# Fitting a minibinder to an aromatic site with a charged rim

Aromatic side chains favor burial, while charged ones need water or polar partners. This site on a bacterial DUF1579 domain-containing protein presented both, so a 66-residue minibinder had to cover rings without stranding charges. All structures and binding outcomes here were computed, not measured.

Target sequence: MTNNQTLEIPKVHFDNNGDLVIVASTTSSKDDFDFFQGKWSLKNRKLKSRLDNCNEWEEFESTQEMYKILNGIGNIDNFLATFDGQPFEGMSMRLFNPKTKLWSIYWADSTTGKLDPPVLGSFEDKVAHFFTKDTFNGKEILVVFRWDARNKQNPVWSQAFSDDNGDSWEWNWYMYFSKFDK

Starting binder: MEEVAKMNSPSALDEYSDEEVEKAILFELKNSPNGNMRFFEYLSDASPRIRKIYYEVARKYAEEEQ

Structure prediction before any mutation:
Amino acid sequence: MTNNQTLEIPKVHFDNNGDLVIVASTTSSKDDFDFFQGKWSLKNRKLKSRLDNCNEWEEFESTQEMYKILNGIGNIDNFLATFDGQPFEGMSMRLFNPKTKLWSIYWADSTTGKLDPPVLGSFEDKVAHFFTKDTFNGKEILVVFRWDARNKQNPVWSQAFSDDNGDSWEWNWYMYFSKFDK
Amino acid sequence: MEEVAKMNSPSALDEYSDEEVEKAILFELKNSPNGNMRFFEYLSDASPRIRKIYYEVARKYAEEEQ
């Protein structure tokens, strides 16, 4: 039985310049997202407010389809949702670096056509944590994405913010995946 | 001291004028390293009025990047 240690956010490290230092797990591989191939229905659950002790959540539904590219060192998916009758389309692209064994996750969507900087991480024991620095209301935060693939039929993606350099984290977004059959 | 529209709660943005909200959204798009992801994050939480402003700001921002 996998214990809860694999779900815990790894300790965050910074270099002398204040930049995040992300090191791949010893088991990281180009096959780590293979479970995610195909079409999915998503239940999204998001906090209504961030970094202010909110306990109220909103939900929405979306779909996405992932397929491998670049002979398996990359993958891409197409996130689809509708807000107030208006279509929204997002894209995640993921690249595996065989030298560092890190995955980079990139986001773009139909609003600006601009690619966000990568979020870096790796899998260990079917759980992955990906990190980046960001800002929120003009203040520096850390962001973590977690992939929980311990149940390959119903993986969970989640996001947390830290405004204290990783000492504490607010989990504020969950995506619950199920196979989009038929 | 001028209160700046805060992005902590998209529903609270309804208390601000369209211009104040537009400025706050544009500021986040220009200054957040993951501005697109943060923008998407707010769309699902926002009221219809605020969502409309988000779409308008994003369209203008994308046009200016041309």

Each candidate was made from, and compared with, the best design so far. Substituted residues belong to the binder, and their contact partners to the target.

## 1. P33->K + N36->M

Binder P33 touched target D134, while N36 hydrogen-bonded to T112, K114 and D116. Predicted binding improved, and the pair was kept. K33 added contacts with P117 and T132. M36 lay against the old partners, its backbone hydrogen-bonding to W107 and D116. Broader packing may have outweighed the lost side-chain bonds.

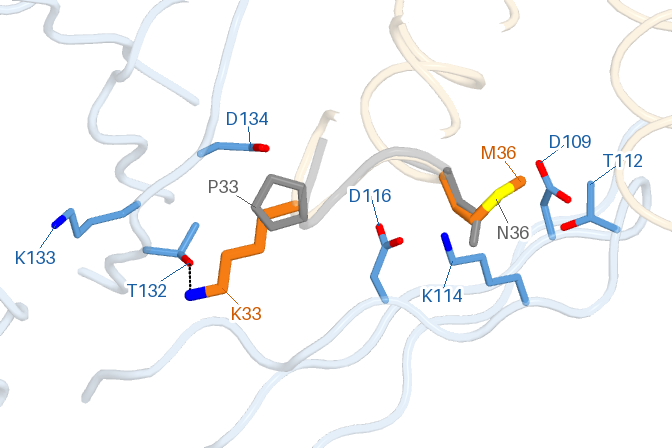
N36->M and P33->K (old side chains gray, new orange) near target T112, D116 and D134 (blue). In every panel, a dashed line is a polar contact in that particular model; the discussion ignores those that don't recur across predictions.

## 2. K33->Y + F40->W + S44->W

K33 contacted P117, T132 and D134; F40 sat in the target's aromatic cluster of F60, F79, F88, W107 and W173; S44 hydrogen-bonded to K46. The substitutions impaired predicted binding and were dropped. No reliable pose emerged, but two tryptophans may have overcrowded the cluster.

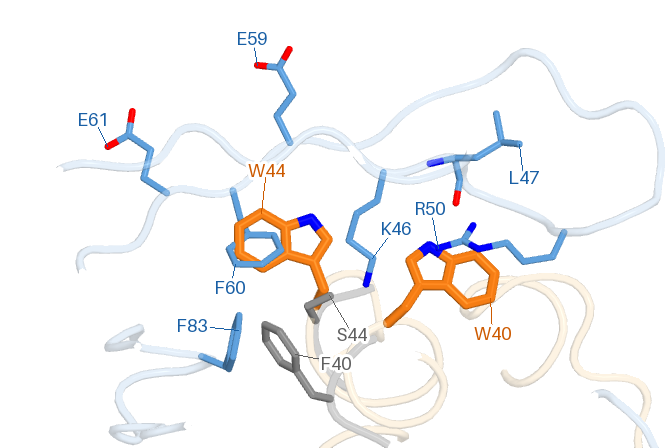
F40->W and S44->W, overlaid on the earlier pose, near target K46, F60 and F83.

## 3. M37->W + R38->L + F40->W + A62->N

M37 touched W107, F145, W157 and W173, R38 hydrogen-bonded to Q159, F40 filled the cluster, and A62 met T112. This candidate was modelled as a weaker binder and discarded. Its placement was uncertain, leaving excess bulk as one possible cause.

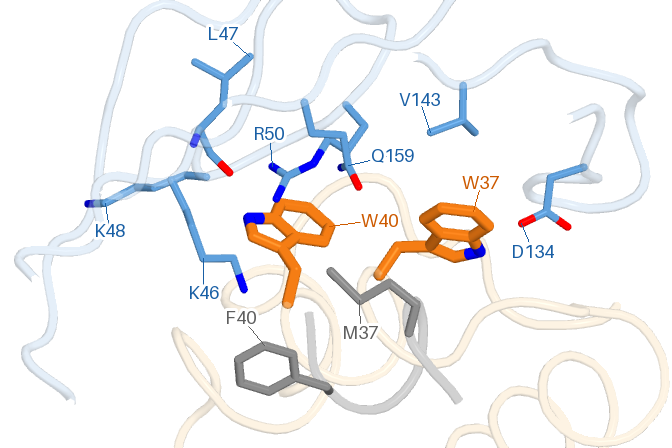
F40->W and M37->W, overlaid on the earlier pose, near target K46, R50 and Q159.

## 4. F39->Q + F40->Y + E41->D + R51->P

F39 touched T111, F40 occupied the cluster, and E41 and R51 formed salt bridges with R50 and D84, respectively. Predicted binding deteriorated, and the set was rejected. New contacts could not be assigned, though proline may have disrupted the binder's fourth helix.

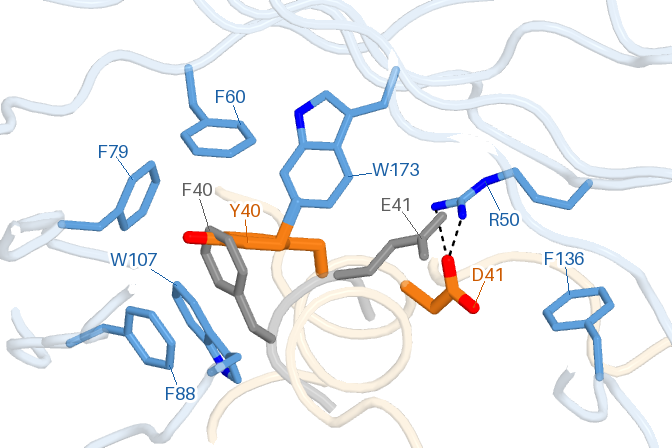
F40->Y and E41->D near target R50, F60 and W173.

## 5. E28->N + L29->I + F40->R + R51->V

E28 hydrogen-bonded to N137's backbone, L29 grazed K114, F40 lay among the rings, and R51 paired with D84. These changes severely impaired predicted binding and were dropped. The pose was unresolved; burying arginine's charge was a plausible penalty.

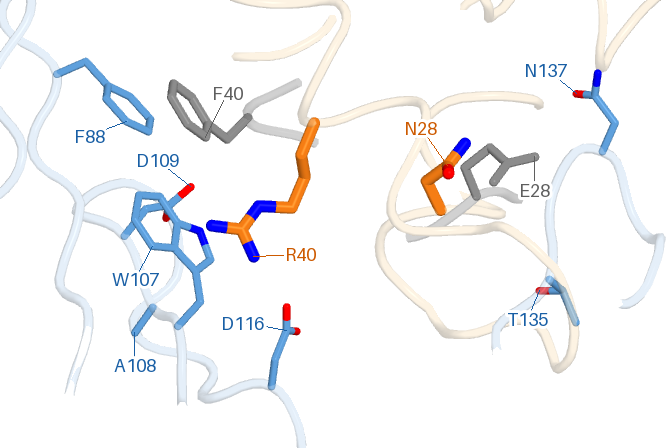
F40->R and E28->N, overlaid on the earlier pose, near target F88, W107 and N137.

## 6. N8->Q + S32->H + M36->L + M37->Y

N8 hydrogen-bonded to S49, R50 and N137, and S32 to D134, while both methionines contacted W107 and D116. The candidate was computed to bind far worse and was set aside. With no trustworthy pose, lost hydrogen bonds and crowding both remained possible.

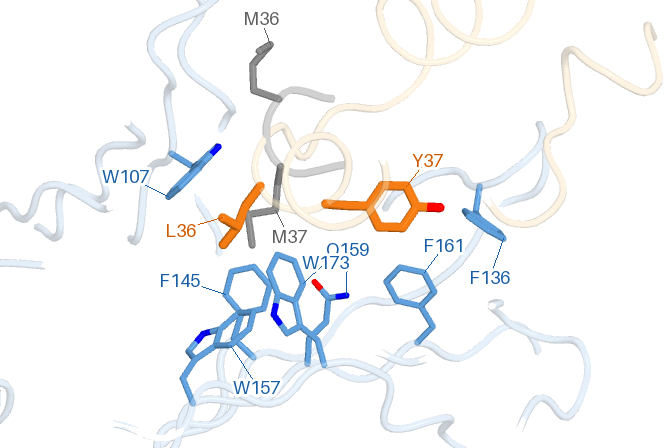
M36->L and M37->Y, overlaid on the earlier pose, near target W107, F145 and W157.

## 7. L29->E + M36->V + F39->V + F40->D

L29 brushed K114, M36 rested against T112, K114 and D116, F39 met T111, and F40 filled the cluster. Predicted binding deteriorated sharply, so nothing was kept. The geometry was uncertain, but aspartate among aromatic rings would probably be costly to desolvate.

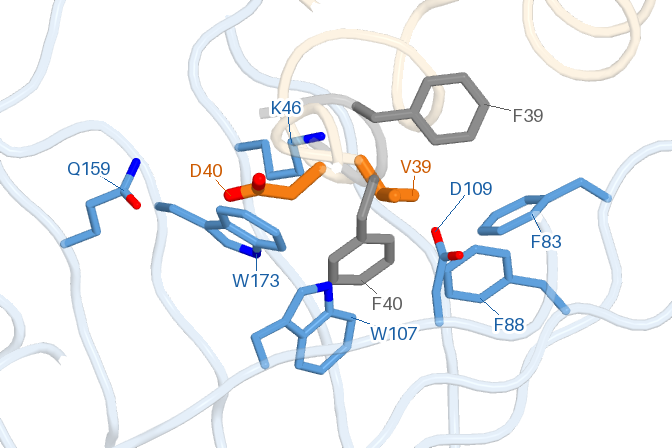
F40->D and F39->V, overlaid on the earlier pose, near target F88, W107 and W173.

## 8. M36->D + L43->H + R51->F + A62->Q

M36 touched D116, L43 met F83 and F88, R51 paired with D84, and A62 touched T112. The substitutions greatly impaired modelled binding and were rejected. No dependable structure resulted, though binder D36 might have repelled target D116.

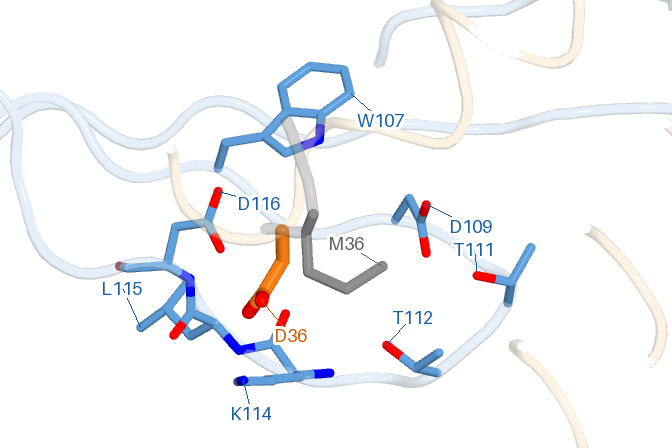
M36->D, overlaid on the earlier pose, near target W107, D109 and D116.

## 9. M7->P + N34->L

M7's backbone hydrogen-bonded to N137, while N34 contacted D116, P117 and D134. This candidate behaved as an improved binder in the model and was adopted. P7 preserved the backbone bond, and L34 newly reached V119 and T132. Added nonpolar burial may have helped, although neither substitution was tested alone.

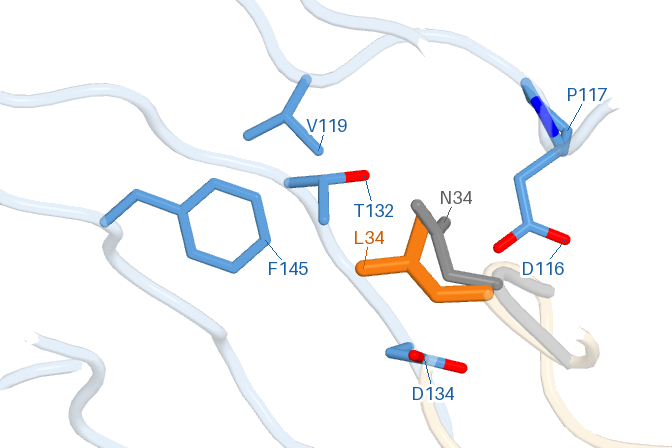
N34->L near target V119, T132 and D134.

## 10. M37->N + F39->A + F40->M

M37 touched W107, W157 and W173, F39 met T111, and F40 occupied the cluster. Predicted binding improved, and all three were carried forward. N37 hydrogen-bonded to Q159, A39 touched F88, and M40 nestled among K46, F60, F83, F88 and W173. Binder L34 shifted toward target V143 and F145. Smaller or more flexible side chains may have let this segment settle better.

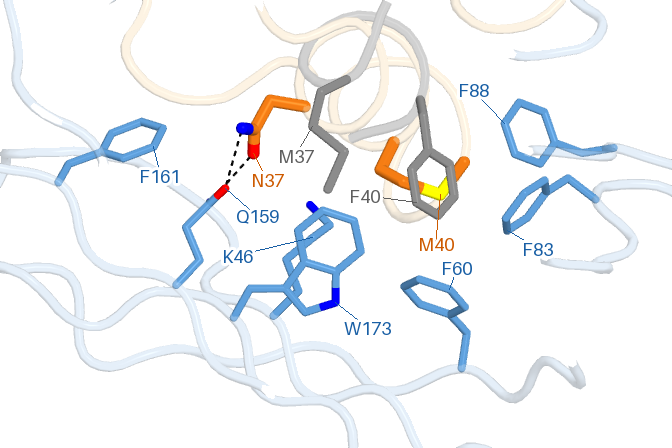
F40->M and M37->N near target F60, F88, Q159 and W173.

## 11. E28->R + E41->D + D45->S + A62->G

E28 hydrogen-bonded to N137, E41 paired with R50, D45 sat near the like-charged E58, and A62 touched T112. Together, the substitutions boosted predicted binding and were kept. D41 formed salt bridges with K46 and R50, while S45 hydrogen-bonded to K46 and E58. R28 met F136 but approached positive R50, and G62 made little contact. Better charge matching around K46 and E58 plausibly outweighed those costs.

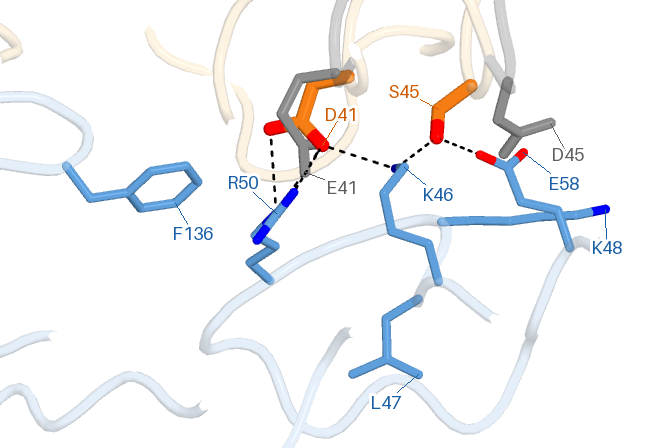
D45->S and E41->D near target K46, R50 and E58.

## 12. L34->S + Y55->N

L34 lay against T132, V143 and F145, and Y55 against T111. The candidate was predicted to be roughly equivalent to the best design so far, which stayed. S34 lost the packing but retained the backbone bond to D134, and N55 only skimmed T111. Neither large side chain seemed essential in this background.

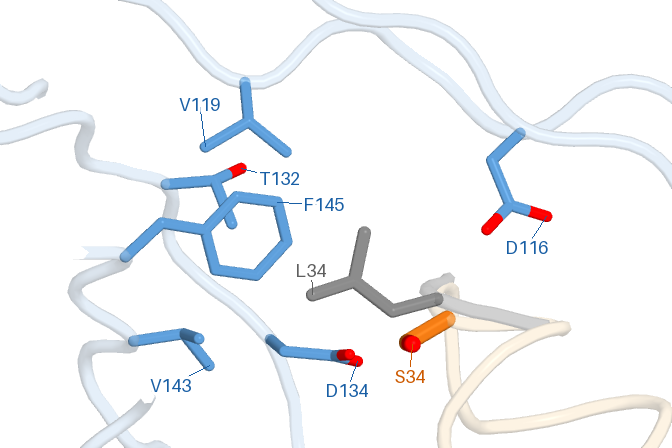
L34->S near target T132, D134, V143 and F145.

## 13. M40->V + A58->H

M40 touched K46, F60, F79, F83, F88 and W173, while A58 met T111. Computed binding deteriorated, and the pair was dropped. V40 no longer reached F79, F83 or F88, and H58 touched T112. Valine was probably too short, though histidine may have contributed.

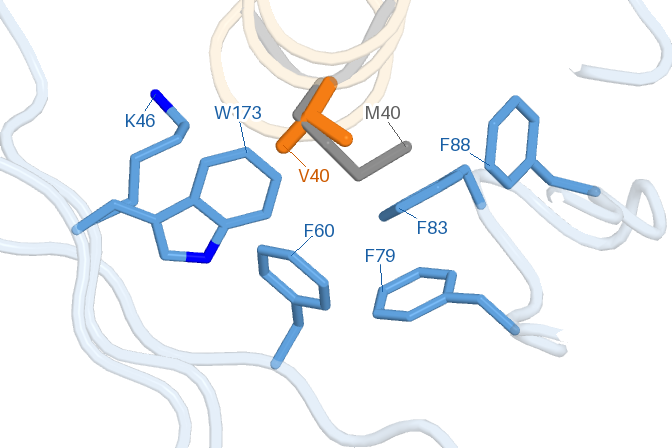
M40->V near target F60, F79, F83 and F88.

## 14. K33->P + N37->M

K33 contacted P117 and D134, while N37 hydrogen-bonded to R50 and Q159. The changes left predicted binding about the same and were not adopted. P33 still touched P117, and M37 lay against K46, R50, F161, N172 and W173. New packing perhaps offset the lost hydrogen bonds.

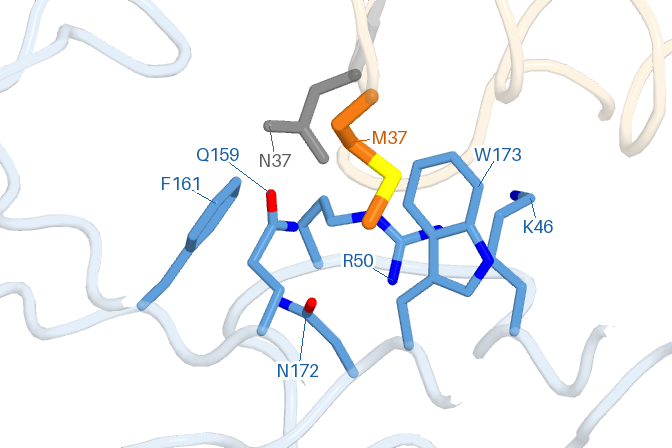
N37->M near target R50, Q159, F161 and W173.

## 15. K33->P + G35->A + M36->N + G62->A

The backbones of K33 and G35 hydrogen-bonded to D134 and D116, respectively. M36 by now sat among W107, F145, W157 and W173, and G62 grazed T112. The candidate was modelled as a compromised binder and discarded. P33 touched P117 and D134, and A62 met T112, but A35 lost its backbone bond and N36 retained only W107. Those losses offered a likely explanation.

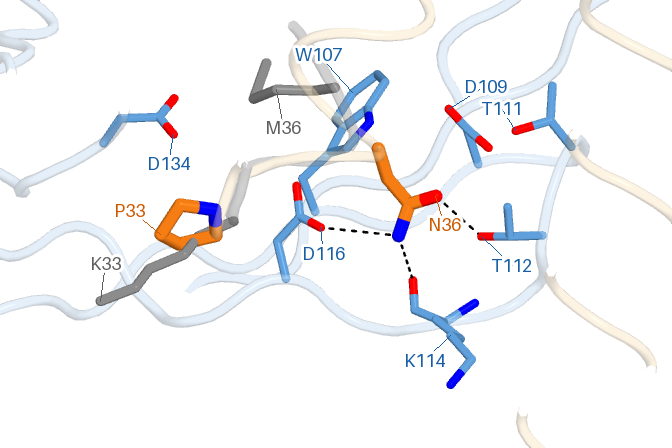
M36->N and K33->P, with the old binder overlaid on the new pose, near target W107, D116 and D134.

## 16. K33->E + M40->F + Y54->S

K33 contacted P117 and D134, M40 filled the cluster, and Y54 touched and hydrogen-bonded to T111. Predicted binding fell steeply, and the set was rejected. E33 lay against acidic D134, F40 kept the aromatic contacts, and S54 had no stable partner. Since earlier designs accommodated F40, repulsion and the lost T111 contact were plausible causes.

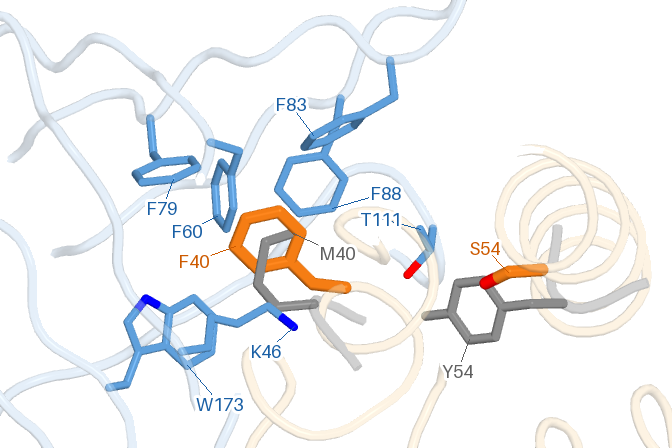
M40->F and Y54->S near target F60, F88, T111 and W173.

## The resulting design

Candidate 11, which also carried the substitutions of candidates 1, 9 and 10, was the overall best. It was predicted to bind far better than the start, with a confidently modelled interface.

Final binder: MEEVAKPNSPSALDEYSDEEVEKAILFRLKNSKLGMNRAMDYLSSASPRIRKIYYEVARKYGEEEQ

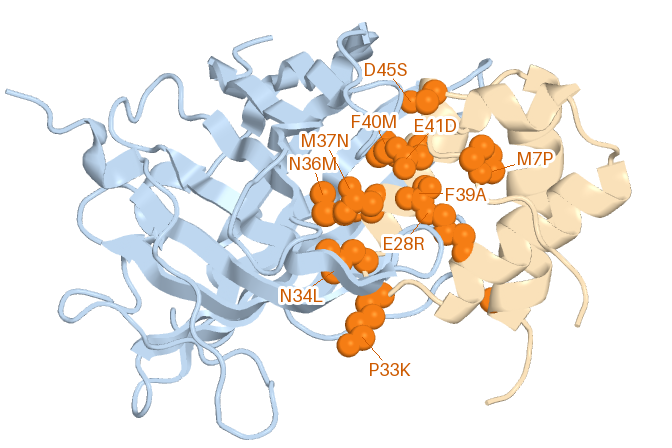
The final complex, with the target pale blue, the binder pale orange and side chains differing from the start as orange spheres.

## What this target wants from a binder

Because substitutions came in groups, individual preferences remained inferences. The predictions favored long, flexible, nonpolar side chains at binder positions 36 and 40, with methionines filling the aromatic surface and L43 covering target F83 and F88.

Around that core, they favored an acid at 41 facing target K46 and R50, a small neutral hydrogen-bonding residue at 45 beside E58, and retention of R51 against D84 and Y54 against T111. Binder residues 8 and 33–35 supplied backbone hydrogen bonds. Position 34 tolerated leucine or serine, and position 37 asparagine or methionine.

The predictions disfavored sets placing charge, tryptophan, tyrosine or valine at 40, short polar residues at 36, large rings at 37, or an acid beside target D116 or D134.